The starting design is a nanobody modelled against a DUF1801 domain-containing protein from a Chloroflexota bacterium. All structures and binding effects described here come from computation rather than measurement.

Target: MSDPVGEAVGDLAVELAEAIEGVASSLDPRPSRGSSDGATVWSIGGSPIASLFAASASFRVGPEIGAAARNTPDAAASPLGRDWVAFSPPRLDGHALDRLVAWFGAAYRRAR

Starting design: EVQLVESGGGLVQAGGSLRLSCVASGIILKNRFIAWYRQPPGNERDWVATIYGTKTLYADSVKGRFTVSRDNAKNTLYLQMNSLEPEDTATYYCWDPLLRIWGQGTLVTVSS

Predicted complex (target, then binder):
């Protein structure tokens, strides 16, 4: 029997990490994955493009996209700086996945 | 040119089953983030499921009844729909969120 109630924060963090790695693994060159100060970090050529701490993901999309993206549900200013947008959806659904993929893609294209 | 082409839609009685196909050209579907959406008559498109790597996430309304699978040799994504209900009546689309490409759609009509 499946659990019909909502998700714990730990479960959501695992789901976010799996989704981000899913996008990363579909890209060539593939972003590298590491860790820093309790966060999982994805990088191109040593330059971070995405970071996940708990259930909050950040994507290095640049200041223009970052400013626009902060008007999106569950998005906010990132503690990593103006180049980044933070994304903390309460659950992964189709809309959250679409935004995650779009912002990871933008960060990837910017860094290449 | 990248294309996604859906097929397999049709008329089915409630309780029945259908398998939809989404054939991709111009991209390789292996490991790719691809989604199924549906648009009920007179309504907006609703998320159905997303596959990435070996993981699939489903909308609550279809969990346990719908299954996504991928045949890498045929570059094809499938949606197996079981225990169909009249509320499942919609045009079904596949969606590539990285490229932001929709297929043309395939109509499923579930009669009561």
């Amino acid at each position: 029997m499946s659990d019909p109630v909502g998700e714990a924060v730990g479960d959501l963090a695992v789901e976010l990490a799996e989704a981000i790695e899913g996008v990363a693994s579909s890209l060539d060159p593939r972003p590298s994955r590491g860790s820093s100060d309790g966060a999982t970090v994805w990088s191109i050529g040593g330059s971070p493009i995405a970071s996940l701490f708990a259930a909050s993901a950040s994507f290095r999309v640049g200041p223009e996209i970052g400013a626009a993206a902060r008007n999106t549900p569950d998005a906010a200013a990132s503690p990593l700086g103006r180049d980044w947008v933070a994304f903390s959806p309460p659950r992964l659904d189709g809309h959250a996945l679409d935004r995650l993929v779009a912002w990871f893609g933008a960060a990837y294209r910017r860094a290449r | 040119e990248v294309q996604l082409v859906e097929s397999g839609g049709g008329l089915v009685q409630a309780g029945g089953s259908l398998r939809l196909s989404c054939v991709a050209s111009g991209i390789i579907l292996k490991n790719r983030f691809i989604a199924w959406y549906r648009q009920p008559p007179g309504n907006e498109r609703d998320w159905v499921a997303t596959i990435y790597g070996t993981k699939t996430l489903y909308a609550d309304s279809v969990k346990g009844r719908f299954t996504v699978s991928r045949d890498n040799a045929k570059n094809t994504l499938y949606l197996q729909m079981n225990s169909l209900e009249p509320e499942d009546t919609a045009t079904y689309y596949c969606w590539d969120p990285l490229l932001r490409i929709w297929g043309q759609g395939t109509l499923v009509t579930v009669s009561s």

Residues are numbered sequentially along each chain, not by an antibody scheme. The binder sits across two target helices. Its CDR1 residue F33 rests on the target's A19, V23, L97 and V101, and in CDR2 its T50, Y52 and L57 cover the target's E18, A19, L92 and L97. From CDR3, P97 and L98 meet the target's V101, and W95 hydrogen-bonds to the target's D98. Framework residue W47 lies against the target's D93 and G94. The binder's K55, D60 and R100 form salt bridges with the target's E18, R91 and D98, respectively. Mutations always name binder residues, and each is compared with the current lead, initially the starting design.

The first trial, F33H, alters the CDR1 ring lying on the target's A19, V23, L97 and V101. It is predicted to weaken binding. Histidine keeps the other contacts but loses target L97, and a smaller, more polar ring probably suits this nonpolar patch less well.

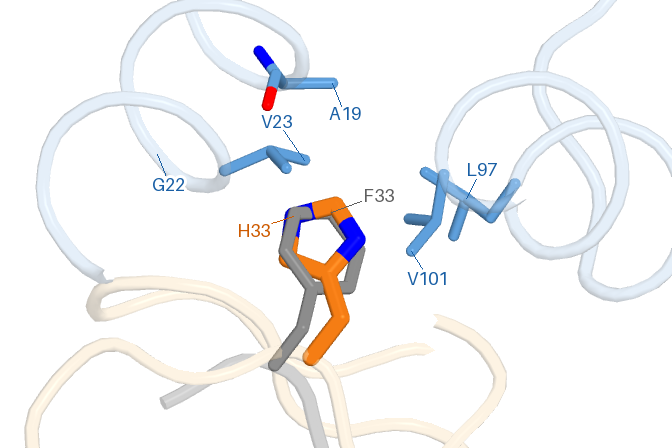
F33H beside target A19, V23, L97 and V101, with the old side chain gray, the new one orange and the target's residues blue. These views use one predicted model apiece and draw its polar contacts as dashes; the text goes by what most predictions agree on, which may be fewer bonds.

P97I replaces the CDR3 proline that touches target V101. The variant scores below the current lead. Isoleucine adds a contact with target D98, but the binder's F33 loses target A19 and its L57 loses target L97. Branching close to the backbone may nudge the interface out of place.

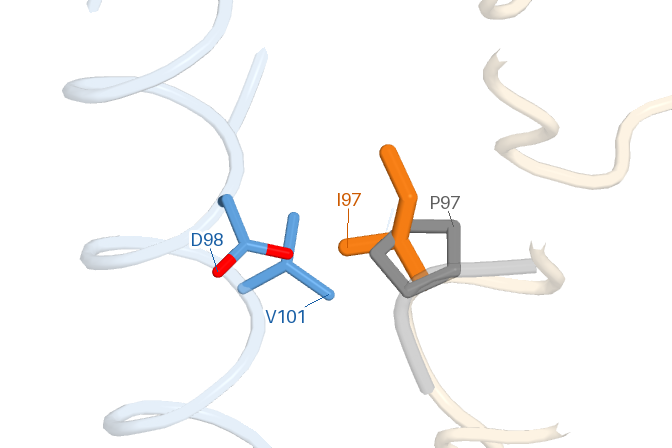
P97I with target D98 and V101.

In CDR2, Y52 leans on the target's E18 and A19. Y52E is predicted to diminish binding sharply, and no reliable pose emerges. Glutamate removes the ring and brings negative charge near target E15 and E18, both plausible costs.

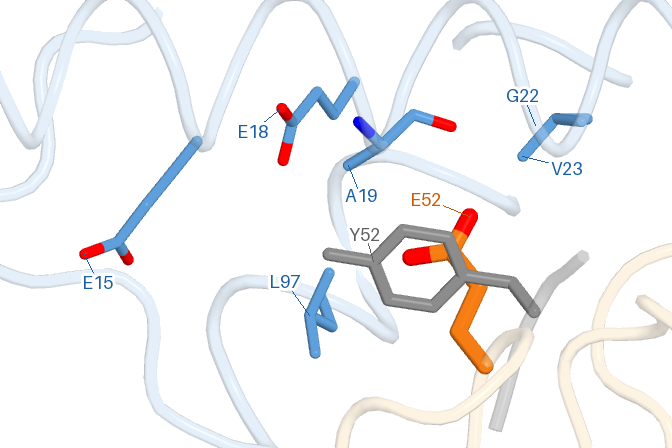
Y52E near target E15, E18 and A19.

Y52D puts a shorter acid in place of the same tyrosine. This variant is predicted to bind far worse, again without a dependable pose. Aspartate likely shares glutamate's drawbacks and has even less reach.

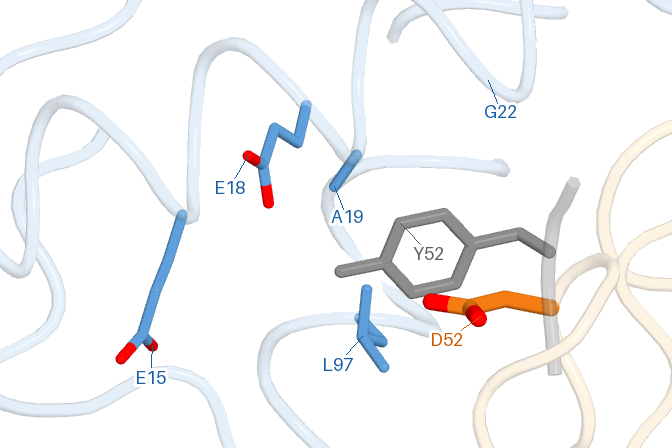
Y52D near target E15, E18 and A19.

K55E reverses the charge of the CDR2 lysine paired with target E18. It scores far below the current lead, and its placement is uncertain. An attraction has presumably become a repulsion.

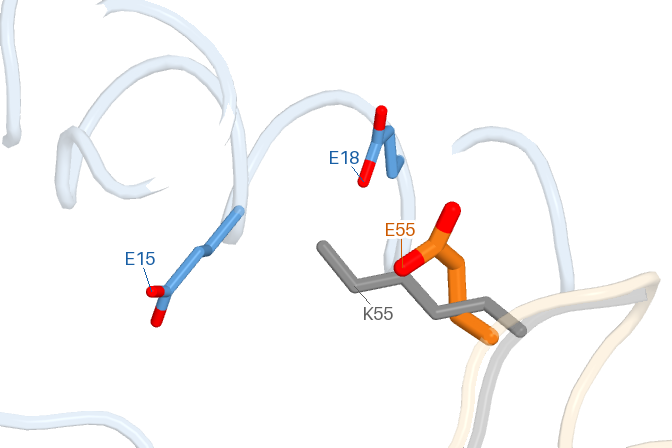
K55E with target E15 and E18.

F33R exchanges the ring on target A19, V23, L97 and V101 for arginine. Binding is predicted to weaken greatly, with no trustworthy pose. Together with the histidine result, this suggests that the patch prefers a nonpolar partner and tolerates charge especially badly.

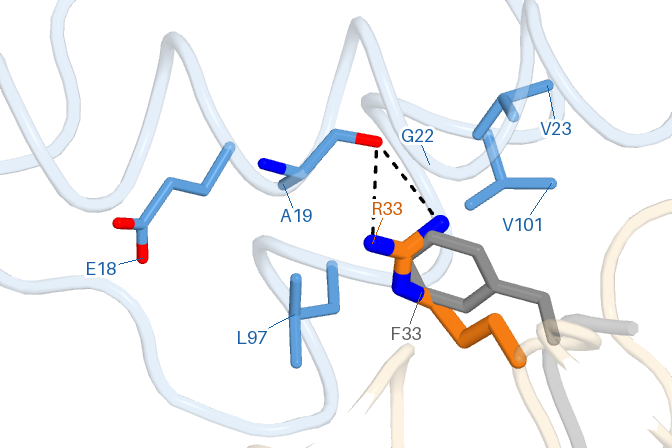
F33R among target A19, V23, L97 and V101.

Y52R puts a positive charge where tyrosine meets target E18 and A19. The variant is predicted to bind much worse. Arginine only grazes the target's E15, E18, A19, L92 and L97, and forms no salt bridge. Opposite charge apparently cannot make up for the ring's packing.

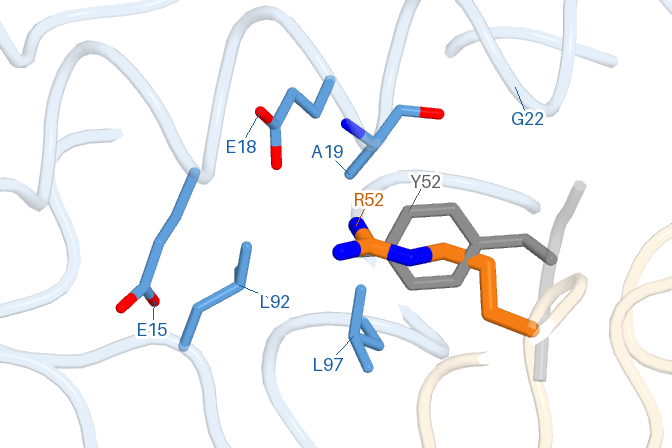
Y52R with target E15, E18, A19, L92 and L97.

The CDR3 residue R100 forms a salt bridge with target D98. R100N scores far below the current lead and yields no convincing pose. Asparagine is short and neutral, so it probably cannot replace that pairing.

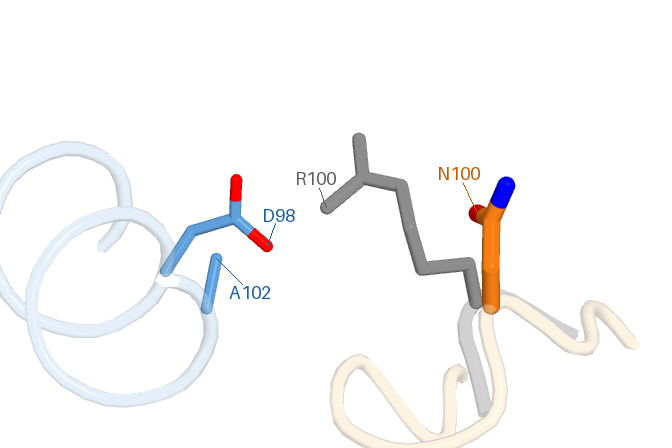
R100N laid onto the earlier design's pose, with target D98 and A102.

L57A trims the CDR2 leucine that rests on target L92 and L97. This is predicted to diminish binding. Alanine hardly reaches either leucine, likely leaving their nonpolar surface poorly covered.

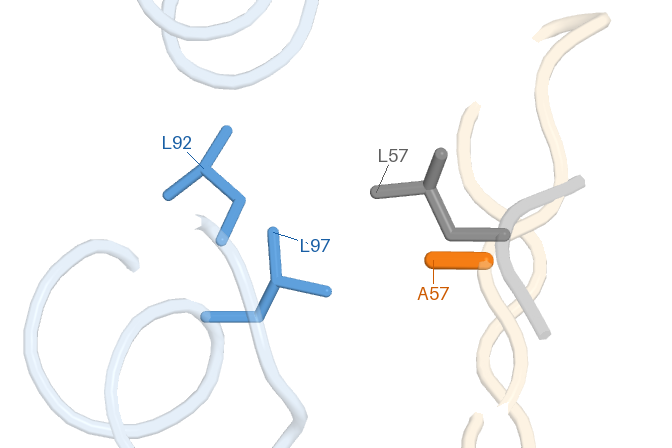
L57A with target L92 and L97.

L57F instead enlarges the side chain facing those leucines. It is predicted to bind worse than the current lead. Phenylalanine keeps target L97 but loses L92. Since both smaller and larger replacements fall short, shape seems to matter here.

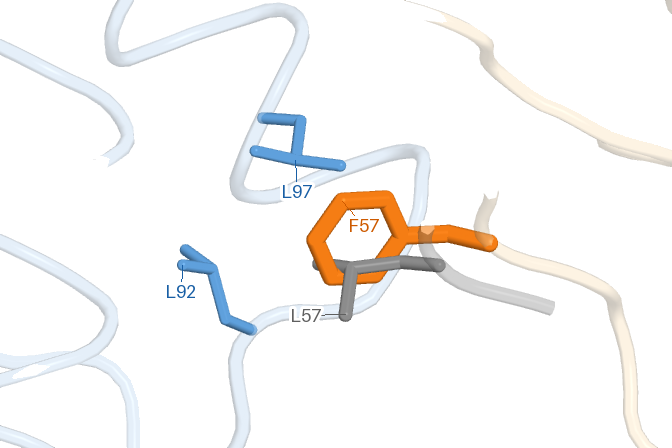
L57F with target L92 and L97.

Y52S reduces the tyrosine on target E18 and A19 to a small polar residue. Predicted binding falls steeply, and no pose can be assigned with confidence. Serine is uncharged, so losing the ring appears costly even without electrostatic repulsion.

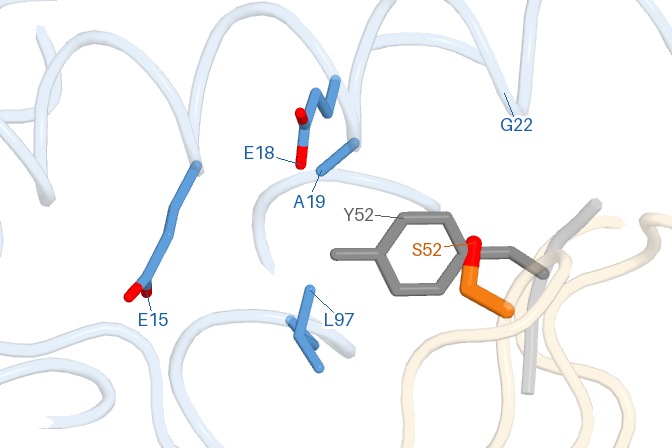
Y52S near target E18, A19 and L97.

T50V swaps a hydroxyl for a methyl group on the CDR2 threonine touching target L97. The variant scores about level with the current lead and is not kept. Valine only brushes that leucine, while elsewhere the backbone of binder L98 gains a hydrogen bond to target R109 and some CDR2 packing shifts. The similar size of threonine and valine may explain the even result.

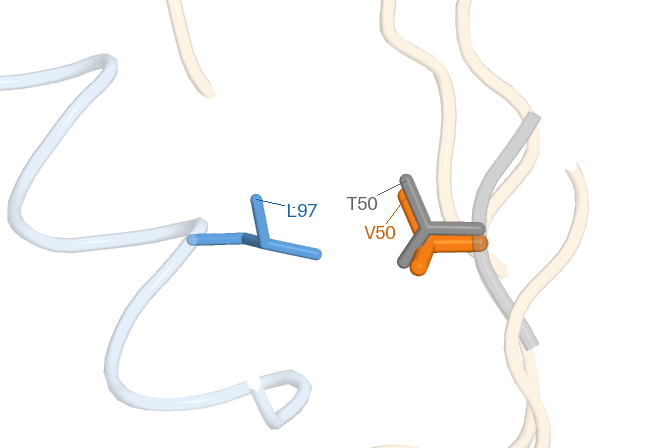
T50V with target L97.

R100L substitutes a nonpolar residue for the arginine paired with target D98. It is predicted to weaken binding. The salt bridge disappears, and leucine lightly touches the target's A102 and R109, while the binder's Y37 and P97 now meet D98. As with asparagine, the missing charge is the likely cost.

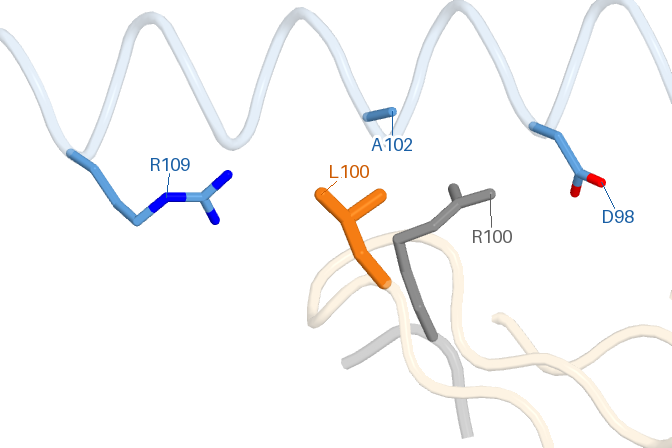
R100L with target D98, A102 and R109.

Y52F removes just the hydroxyl from the tyrosine against target E18 and A19. It scores below the current lead, though by less than the earlier replacements here. Phenylalanine holds A19 but loses E18. The ring probably does most of the work, with some help from the hydroxyl.

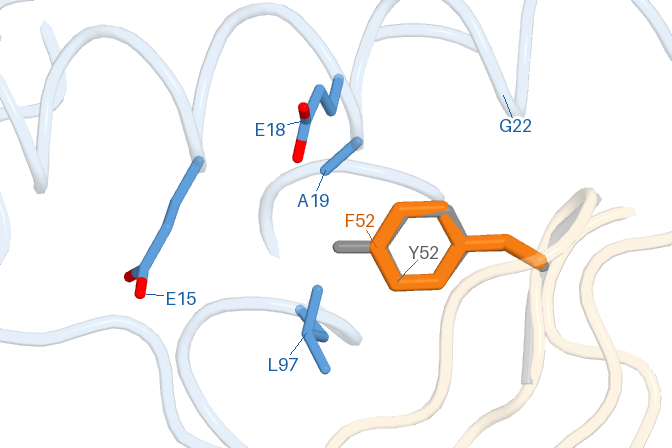
Y52F near target E18, A19 and L97.

K55Y places an aromatic residue where lysine pairs with target E18. The mutation is predicted to diminish binding. Tyrosine lies against E18 and hydrogen-bonds to it, while the binder's Y52 loses its own contact with that glutamate. A neutral donor seems better than an acid here, but inferior to a positive charge.

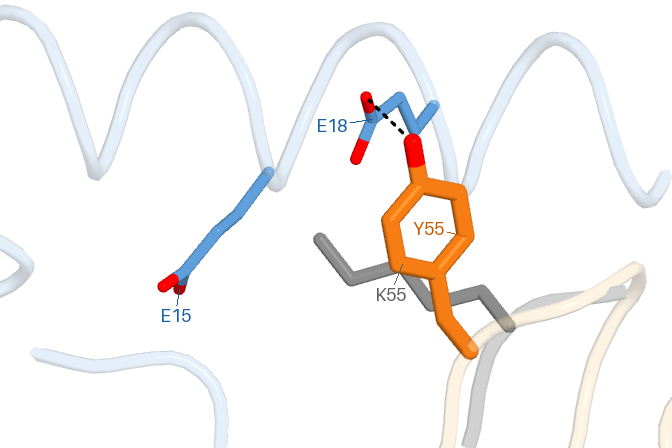
K55Y with target E15 and E18.

L98Y changes the CDR3 leucine that contacts target L27 and V101. It is predicted to boost binding and becomes the current lead. Tyrosine retains both contacts and extends to target G105. Glycine has no side chain, so it probably leaves a shallow space on the helix that a flat ring can cover.

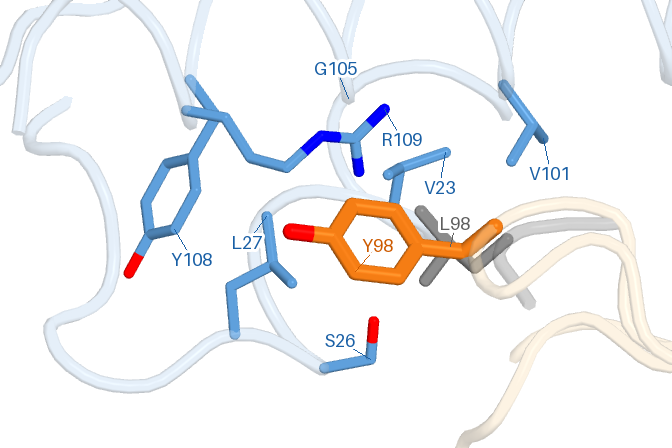
L98Y with target L27, V101, G105 and their neighbors.

With Y98 in place, the binder's P97 touches target D98 and V101. P97L is predicted to strengthen binding, and the current lead now carries L98Y+P97L. The new leucine keeps those contacts and also reaches the target's own L97. The binder's R100 regains its salt bridge to D98, absent with L98Y alone, and meets target A102, while binder L57 picks up target D93. Leucine branches farther from the backbone than isoleucine and may fit more easily, although isoleucine was tried without Y98, so the comparison is imperfect.

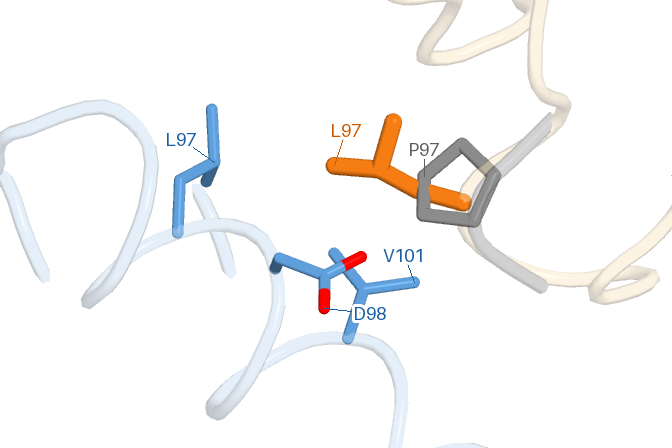
P97L with target L97, D98 and V101.

In the current lead, the binder's Y52 rests on target L97. Y52K is predicted to bind far worse and gives no reliable pose. Like arginine, a flexible, charged lysine seems a poor substitute for the ring.

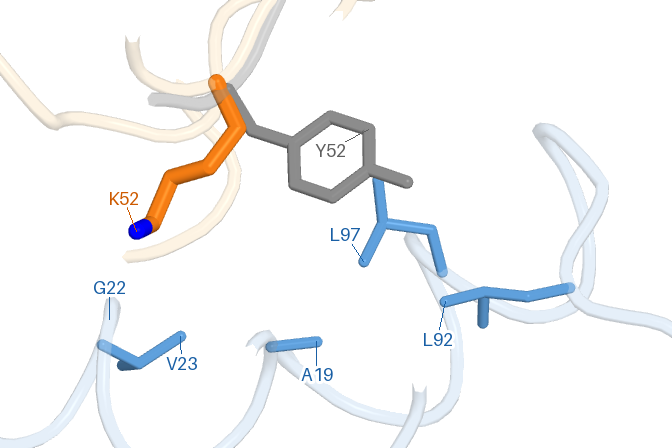
Y52K laid onto the earlier design's pose, with target A19, V23, L92 and L97.

T50L enlarges a threonine that now only skims target G94 and L97. The variant scores below the current lead. Leucine makes firmer contact with target L97, and binder D46 gains a hydrogen bond to target H95, but binder F33 loses its hold on L97. Unlike the compact valine, leucine may crowd that ring aside.

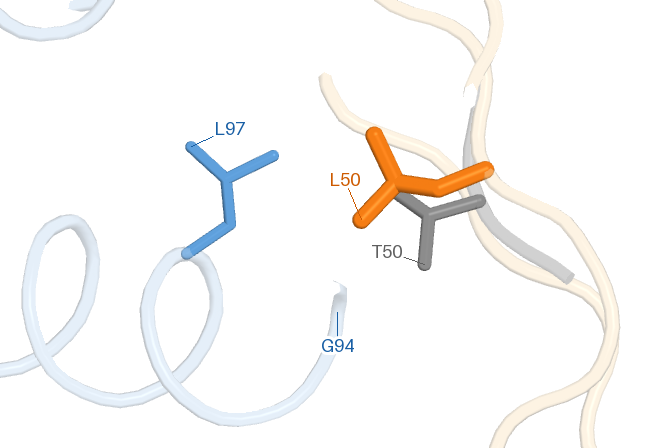
T50L with target G94 and L97.

The best design overall is L98Y+P97L. It is predicted to bind far better than the starting design, and its interface is modelled with confidence.

Final design: EVQLVESGGGLVQAGGSLRLSCVASGIILKNRFIAWYRQPPGNERDWVATIYGTKTLYADSVKGRFTVSRDNAKNTLYLQMNSLEPEDTATYYCWDLYLRIWGQGTLVTVSS

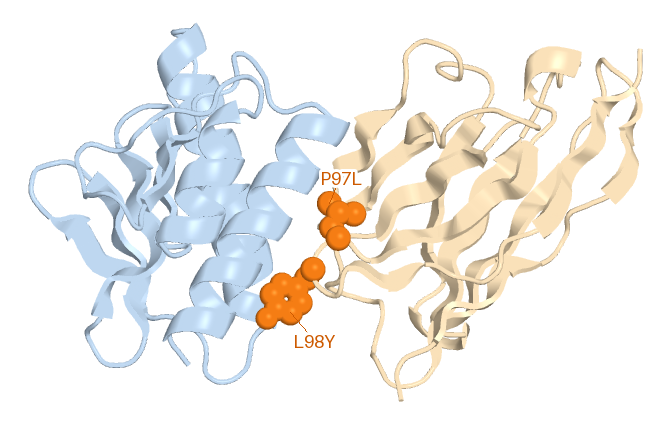
The final complex, with the target pale blue, the binder pale orange and the side chains that differ from the start as orange spheres.

For this target, the predictions favor closely fitted nonpolar packing on the helical surface around V23, L97 and V101, with positive charges facing the flanking acids. On the binder, that means phenylalanine at 33, tyrosine at 52 and leucine at 57, with a compact threonine or valine at 50. In CDR3, the predictions favor leucine at 97 against the target's L97 and V101, and tyrosine at 98 reaching toward its G105. The binder's K55 and R100 supply the charges for target E18 and D98. Its W95 also hydrogen-bonds to D98, though that position was never varied.

The changes to avoid, by these predictions, are polar or charged replacements at 33, loss of the ring at 52 and loss of positive charge at 55 or 100. Extra bulk is disfavored at 50 and 57, and appears to help only where the target has room for it, as opposite binder positions 97 and 98.